Editing a nanobody against a DUF1934 family protein

The target is a DUF1934 family protein: MIKITIHNDIRIGTDKDSIHDVFFGEKKENSGKIILLYHNAADEKVLLKCDNKEVSMTRYTKPPTTMRFCTDKKTSFHYEGLGALSVLTKKLVINDKNNEVFLTYQLIQNTLKIGDYRMHVFWQEV

The starting nanobody, numbered sequentially along its chain: QVQLQESGGGLVQAGESLRLSCAASGGTFSLYSMGWFRQAPGKEREFVASIRAISNSKYAMDFVKGRFTISRDNSKNTLYLQMNSLKPEDTAVYYCAASRDRQGIDLILSKLYWGQGTQVTVSS

Predicted complex (target, then binder):
Amino acid sequence: MIKITIHNDIRIGTDKDSIHDVFFGEKKENSGKIILLYHNAADEKVLLKCDNKEVSMTRYTKPPTTMRFCTDKKTSFHYEGLGALSVLTKKLVINDKNNEVFLTYQLIQNTLKIGDYRMHVFWQEV
Amino acid sequence: QVQLQESGGGLVQAGESLRLSCAASGGTFSLYSMGWFRQAPGKEREFVASIRAISNSKYAMDFVKGRFTISRDNSKNTLYLQMNSLKPEDTAVYYCAASRDRQGIDLILSKLYWGQGTQVTVSS
Repeated sequence: MIKITIHNDIRIGTDKDSIHDVFFGEKKENSGKIILLYHNAADEKVLLKCDNKEVSMTRYTKPPTTMRFCTDKKTSFHYEGLGALSVLTKKLVINDKNNEVFLTYQLIQNTLKIGDYRMHVFWQEV
Repeated sequence: QVQLQESGGGLVQAGESLRLSCAASGGTFSLYSMGWFRQAPGKEREFVASIRAISNSKYAMDFVKGRFTISRDNSKNTLYLQMNSLKPEDTAVYYCAASRDRQGIDLILSKLYWGQGTQVTVSS
């Protein structure tokens, strides 16, 4: 069993906030890729995959929703009810030896920036 | 799980005000982050404003900032959107949304429960 700690810093215009969440789940490793599996606060299954260039977060909605974070390109995903949203990843640090990932990114709808985000994921065996 | 019903839409003149309400049932209202979205004819539904569960942090997009105020009353299980200084470009169907997940900016990174929508029409 793995304890997963997620810290989010959020900025929309001049408004900002921080969120700390703790989840419990499983860690798997497959072909050099780290996979975290947990249930979020809405009881959705979440699959977080980390490799040396990309982090992806899949929420098992119907259909599943996957956000991809990589610095070499803007990515997009379809969100039911909203259409296409874009992810612009500004910084991505995967520190496997310390069991953590840092992300800085923006969410964009059409051409309108929704906000700036900083996410820290840390996991530990329990 | 949670069910949402919007009300308070209508036809108004530019410069006037409206207050939208969203009544929630099912689930524990105070644990949901809530938001307002709108969809103009021929356009995608877009985020307008949100209020986060527990902390009650409020967020609004720049195109409505200073004109629209989101609020909630947990004793009445009701979300509000006070819309002042309405413009013709605010004409849209307005949707209430709810989420139990607090990741990201409230409602965008989580499963959303949607209301049926209420029409707001602003004439020049």

All structures and binding outcomes here are computed predictions, and none has been measured.

1. Problem: Binder K111, in CDR3, only grazes target E44, R59 and Y79. Label the K111D variant as a predicted gain, loss or neutral for binding. Solution: Neutral. D111 rests against target T61 but sits near the like charge of target E44, and the two effects may cancel. The starting nanobody remains the parent sequence.

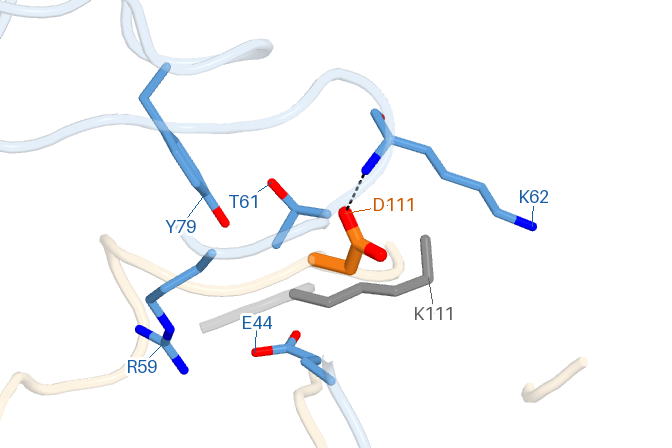
K111D with target E44, R59, T61 and Y79; the old side chain is gray, the new one orange and target residues blue. Throughout, dashed lines are the polar contacts of just the one model drawn; only those that persist from model to model count as bonds in the text.

2. Problem: Binder L109, in CDR3, lies against target M67 and L107, and its backbone hydrogen-bonds to target R59. Good or bad for predicted binding: L109P? Solution: Bad, and the edit is dropped. No reliable pose emerges, so contacts cannot explain the loss, though proline may constrain the loop unfavorably.

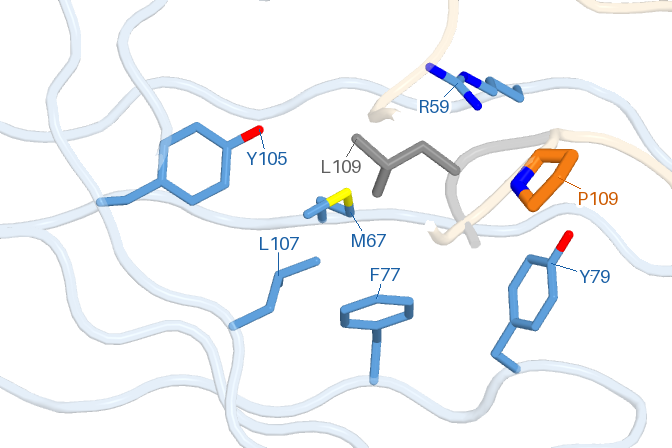
L109P with target R59, M67, Y79 and L107.

3. Problem: Binder S55, in CDR2, just brushes target D17. Is the S55A variant predicted to bind more strongly? Solution: No, it appears comparable, and the parent sequence stands. A55 makes no lasting target contact, which suggests that the serine hydroxyl contributes little.

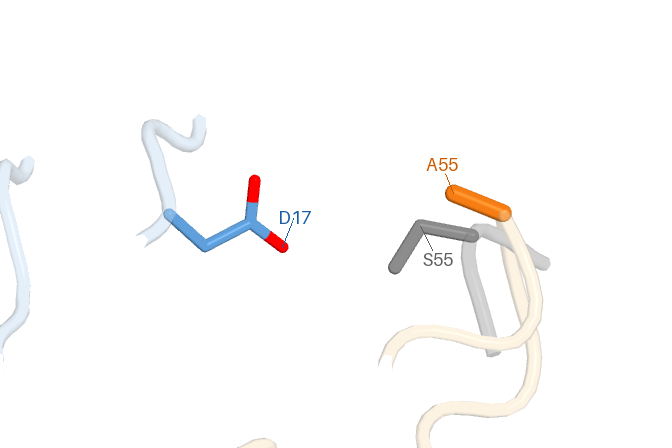
S55A with target D17.

4. Problem: Binder S57, also in CDR2, scarcely reaches target D17. Predict the consequence of S57K for target engagement. Solution: Stronger engagement is expected, and S57K joins the parent sequence. K57 lies against target D17 and hydrogen-bonds to the backbone of target K16. Lysine probably supplies both the reach that serine lacks and a positive charge suited to the nearby aspartate.

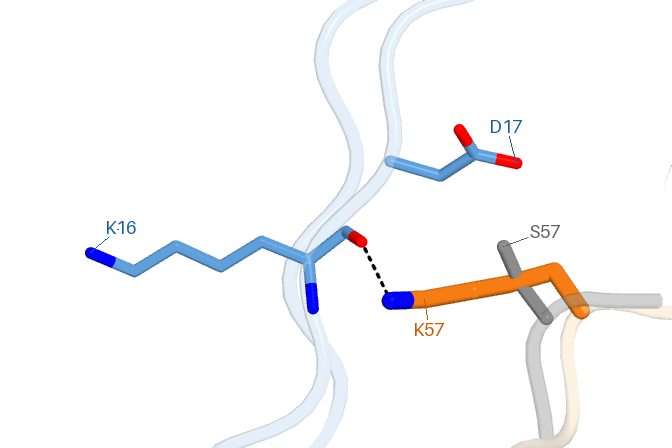
S57K with target K16 and D17.

5. Problem: In CDR3, binder D106 touches target Y117, while the backbone of binder L109 bonds to target R59. Label the variant with D106G and L109N as a predicted gain, loss or neutral. Solution: Gain, and both edits are kept. G106 makes a backbone hydrogen bond to target Y117, and N109 preserves the one to target R59. Binder L107 now meets target I10 and Y117, and binder R100 meets target A42. Glycine may let the loop settle closer, but neither edit can be credited alone.

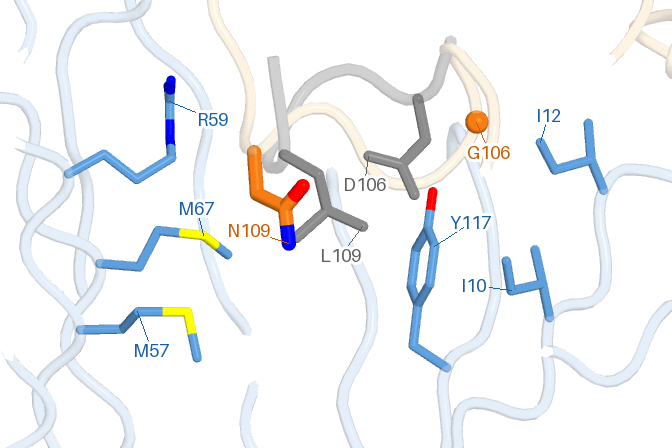
D106G and L109N with target I10, R59, M67 and Y117.

6. Problem: Binder Q103, in CDR3, contacts target I19 and D21, hydrogen-bonding to the latter. Good or bad for predicted binding: Q103N? Solution: Good, by a large margin, so Q103N enters the parent sequence. N103 keeps the contact with target I19 and the bond to D21, while binder D101 gains a contact with target A41. The shorter amide plausibly draws the loop into a closer fit.

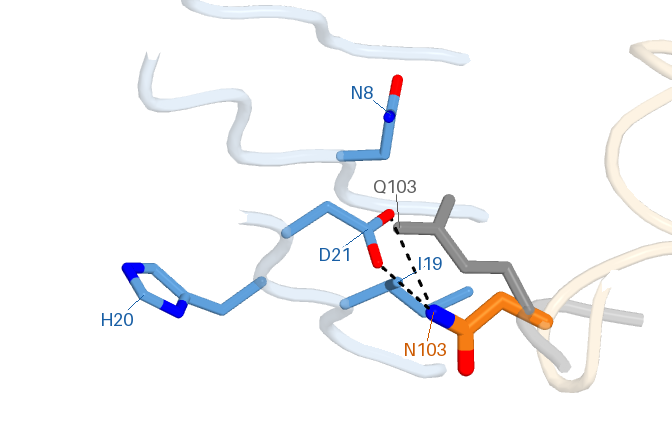
Q103N with target N8, I19, H20 and D21.

7. Problem: Binder K57 lies against target D17 and bonds to the backbone of target K16. Is the K57Q variant predicted to bind more strongly? Solution: No, it is predicted to bind more weakly, so lysine stays. Q57 still touches target D17, but the hydrogen bond goes, and binder D101 leaves target A41. A long polar side chain seems insufficient without lysine's charged tip.

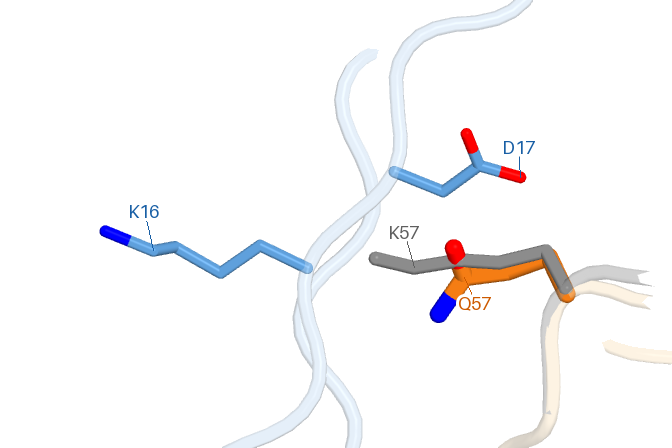
K57Q with target K16 and D17.

8. Problem: In the current parent sequence, binder N109 only skims target N40, E44, R59 and Y79. Predict the consequence of N109D for engagement. Solution: Much weaker engagement is expected, and asparagine stays. The D109 backbone bonds to target N40 and R59, and that of binder I108 to target R59. However, binder G106 loses its bond to target Y117, and binder D101 and L107 leave target A41 and N8, respectively. A negative charge near target E44 may displace the loop.

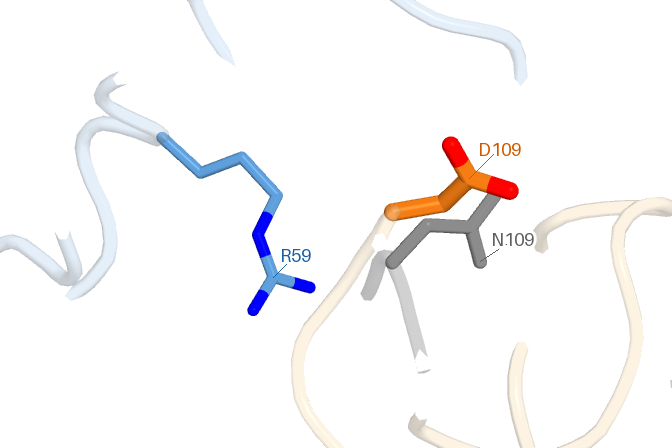
N109D with target R59.

9. Problem: In CDR3, binder L107 nestles among target N8, I10, I19 and Y117, and the backbone of binder S110 bonds to target Y79. Label the variant with L107V and S110G as a predicted gain, loss or neutral. Solution: A large loss, and neither edit is kept. G110 retains the backbone bond and binder W114 picks up target L82, but V107 holds no stable contact. Valine may be too short for this site, although glycine's flexibility could also contribute.

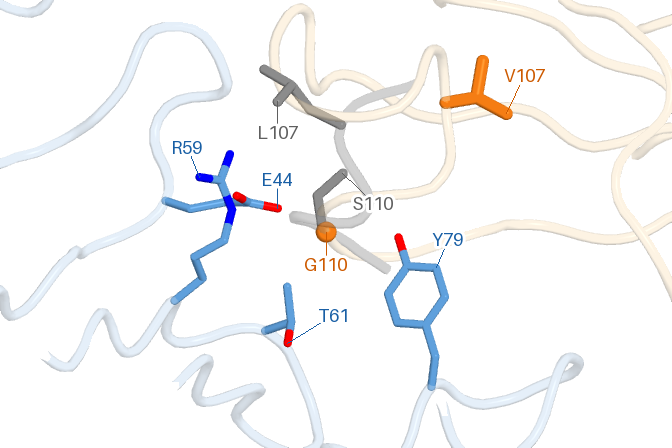
L107V and S110G with target E44, R59, T61 and Y79, the old binder overlaid on the new pose.

10. Problem: Binder L112, in CDR3, leans on target Y79. Good or bad for predicted binding: L112P? Solution: Very bad, so leucine stays. P112 still touches target Y79, but the loop's contacts shift. Binder I105 gains target I10 and I12, and binder L107 gains a backbone bond to target Y79 while leaving target N8. Binder G106 loses its bond to target Y117, and binder D101 leaves target A41. Proline's rigid backbone probably reshapes CDR3.

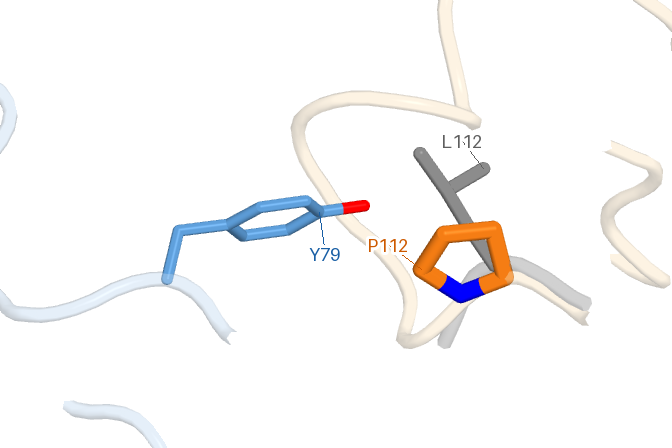
L112P with target Y79.

11. Problem: Binder Y59, in CDR2, covers target I12 and D17 and hydrogen-bonds to the aspartate. Is the Y59S variant predicted to bind more strongly? Solution: No, weaker binding is predicted, and tyrosine stays. S59 touches only target I12. Serine apparently lacks the length to carry its hydroxyl to target D17.

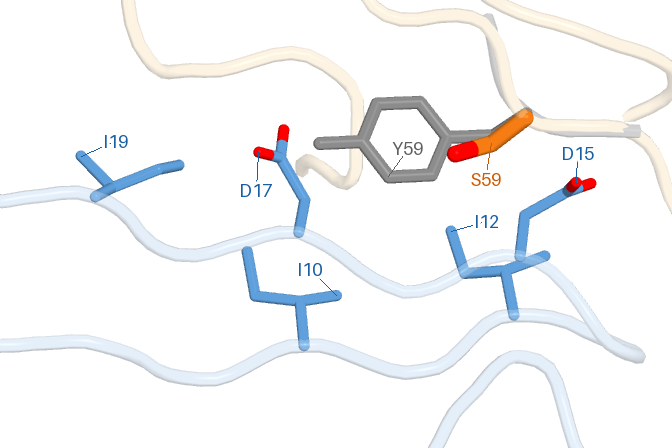
Y59S with target I12, D15 and D17.

12. Problem: Binder L107 sits among target N8, I10, I19 and Y117. Predict the consequence of L107I for engagement. Solution: Far weaker engagement is expected, and the edit is discarded. I107 finds no persistent contact, and binder D101 leaves target A41. Isoleucine matches leucine in size and oiliness, so shape is the likely cause: like valine, it branches right beside the backbone.

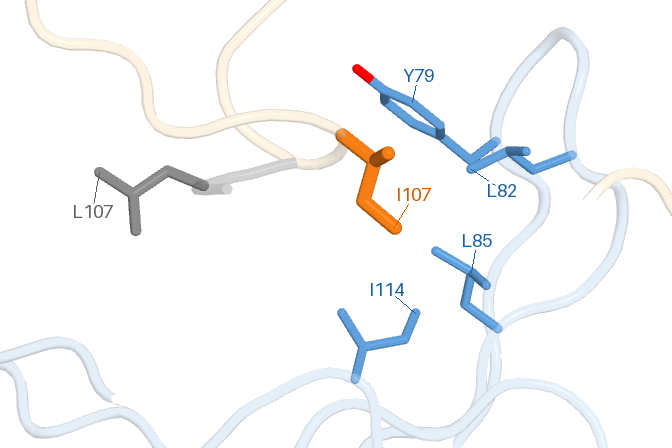
L107I with target Y79, L82, L85 and I114, the old binder overlaid on the new pose.

13. Problem: Binder N103 touches target I19 and hydrogen-bonds to target D21. Label the N103Y variant as a predicted gain, loss or neutral. Solution: A large loss, so asparagine stays. Y103 keeps both interactions and adds target N8, while binder R102 replaces D101 against target A41. These contacts do not readily explain the drop, though the bulky ring may strain the loop.

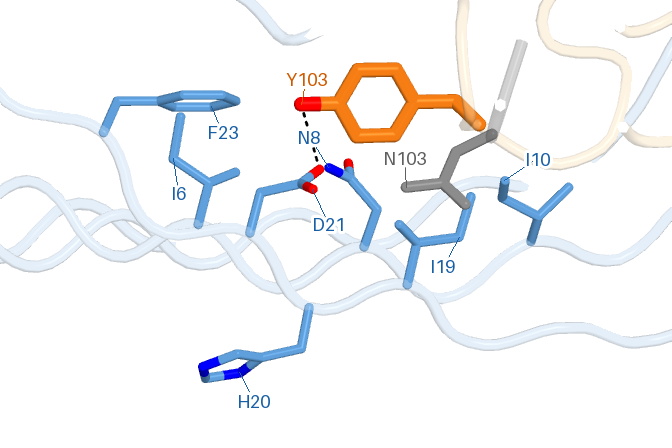
N103Y with target N8, I19 and D21.

14. Problem: Binder R52, in CDR2, lies across target D17 and I19 and forms a salt bridge with the aspartate, while binder L112 touches target Y79. Good or bad for predicted binding: R52Y with L112T? Solution: Very bad, and both are dropped. T112 hydrogen-bonds to target Y79, but Y52 merely grazes target I19. Binder F47, A60 and D101 lose their interactions with target I12, D15 and A41, respectively. The missing salt bridge is a plausible cause, but the edits' effects cannot be separated.

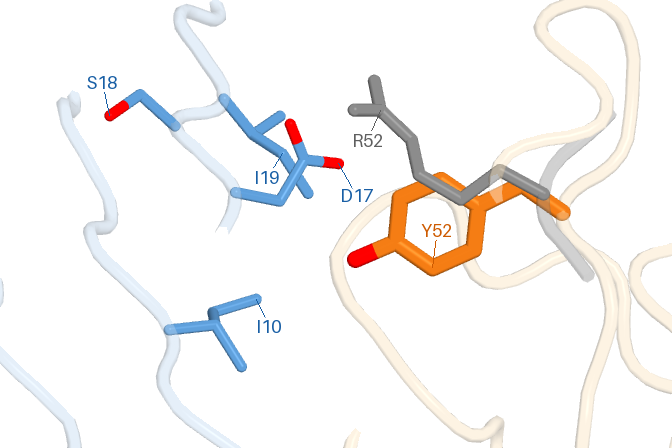
R52Y with target I10, D17, S18 and I19.

15. Problem: Binder S110 bonds through its backbone to target Y79. Is the S110Y variant predicted to bind more strongly? Solution: No, it is predicted to bind far more weakly, so serine stays. Y110 keeps the bond and reaches target N40 and A41, but binder L107 leaves target N8 and Y117, and binder I108 no longer rests on target Y79. The large ring may lever the loop away from more valuable contacts.

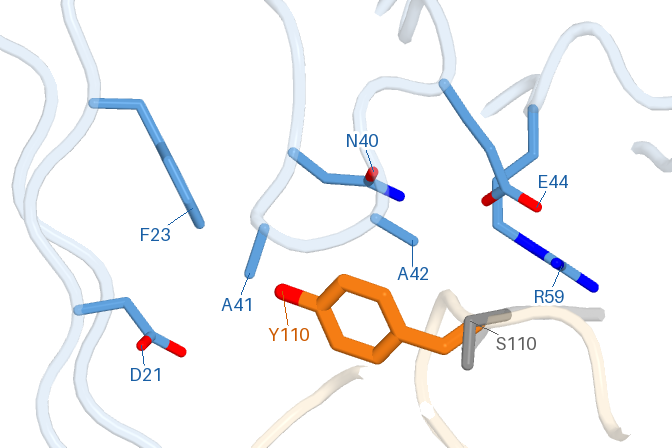
S110Y with target N40, A41, E44 and R59.

16. Problem: Binder K57 engages target D17 and the backbone of target K16, while binder L112 rests on target Y79. Predict the consequence of K57D with L112F for engagement. Solution: Much weaker engagement is expected, and the parent sequence stands. There is no dependable pose to interpret. D57 might repel target D17, and F112 might crowd the loop, but neither effect is isolated.

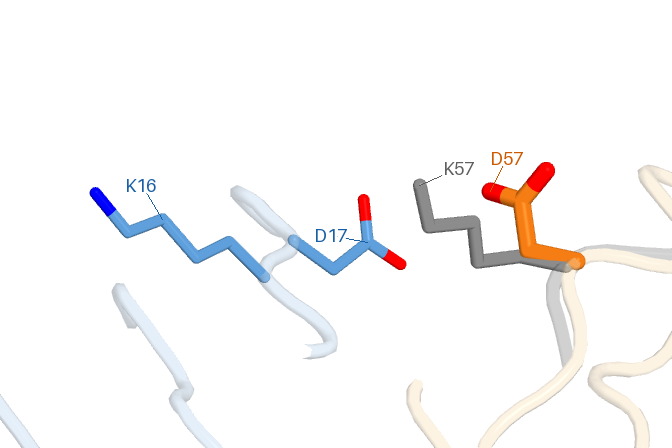
K57D with target K16 and D17, the variant overlaid on the earlier design's pose.

17. Problem: Binder Y59 lies over target I12 and D17, with a hydrogen bond to the latter. Label the Y59R variant as a predicted gain, loss or neutral. Solution: A large loss, so tyrosine remains. The arginine touches target I12, D15 and D17 but forms neither a hydrogen bond nor a salt bridge. Binder L107 trades target N8 for a backbone bond to target Y79, and binder D101 leaves target A41. Even beside two aspartates, positive charge seems a poor substitute for tyrosine's ring and hydroxyl.

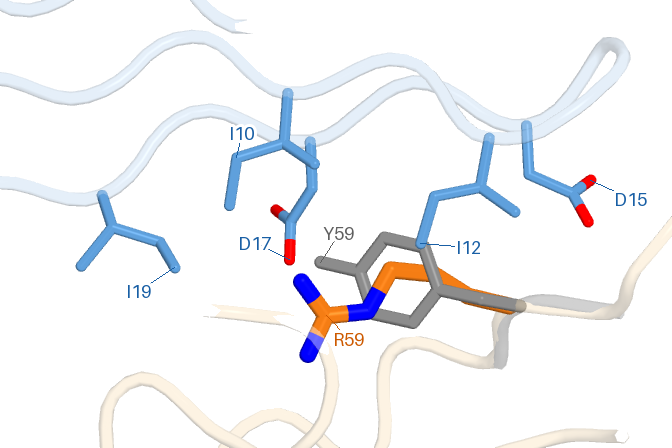
Y59R with target I12, D15 and D17.

18. Problem: Binder K57 engages target K16 and D17, and binder N103 engages target I19 and D21. Good or bad for predicted binding: K57T with N103F? Solution: Very bad, and neither is kept. T57 touches target D17 without bonding to K16, and F103 has no settled contact. Binder G106 and L107 lose their hold on target Y117, and binder K111 loses its backbone bond to target E44. Each edit removes a hydrogen bond, so both may contribute.

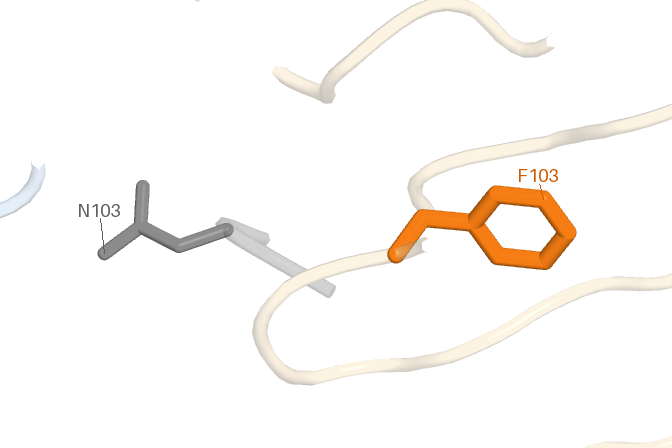
N103F, the old binder overlaid on the new pose, with no target residue near enough to draw.

The best design carries S57K, Q103N, D106G and L109N, and is predicted to bind far better than the start: QVQLQESGGGLVQAGESLRLSCAASGGTFSLYSMGWFRQAPGKEREFVASIRAISNKKYAMDFVKGRFTISRDNSKNTLYLQMNSLKPEDTAVYYCAASRDRNGIGLINSKLYWGQGTQVTVSS

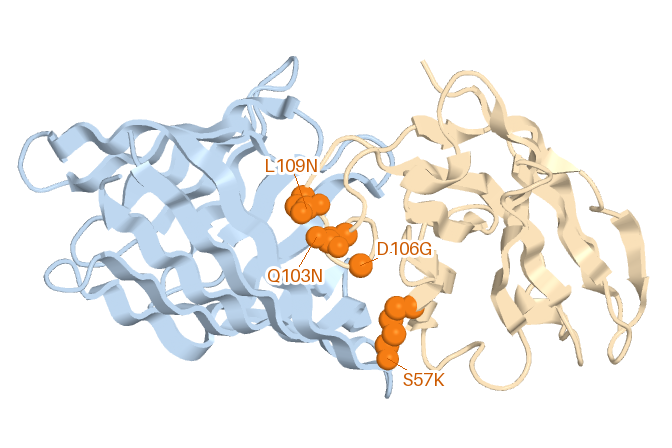
The final complex, with the target pale blue, the binder pale orange and side chains that differ from the start as orange spheres.

The predictions favor a binder whose CDR2 surrounds target D17, with R52 for a salt bridge, Y59 for a ring and a hydrogen bond, and K57 for a long, positive side chain that reaches the target backbone. Framework residues, untested by edits, add support: binder F37 and R45 meet target L82, binder M61 meets target L112 and I114, and binder K65 pairs with target D15.

In CDR3, the predictions favor a short amide at 103 facing target D21, leucine at 107 against target I10, I19 and Y117, and leucine at 112 on target Y79. Binder G106 and N109, taken together, and a small serine at 110 appear to suit the loop's fit, while binder positions 55 and 111 tolerate the edits tried. The predictions disfavor proline at binder 109 or 112, negative charge at 109, aromatic bulk at 103 or 110, and branching beside the backbone at 107. New contacts seem to be worth little when they cost the loop its existing fit.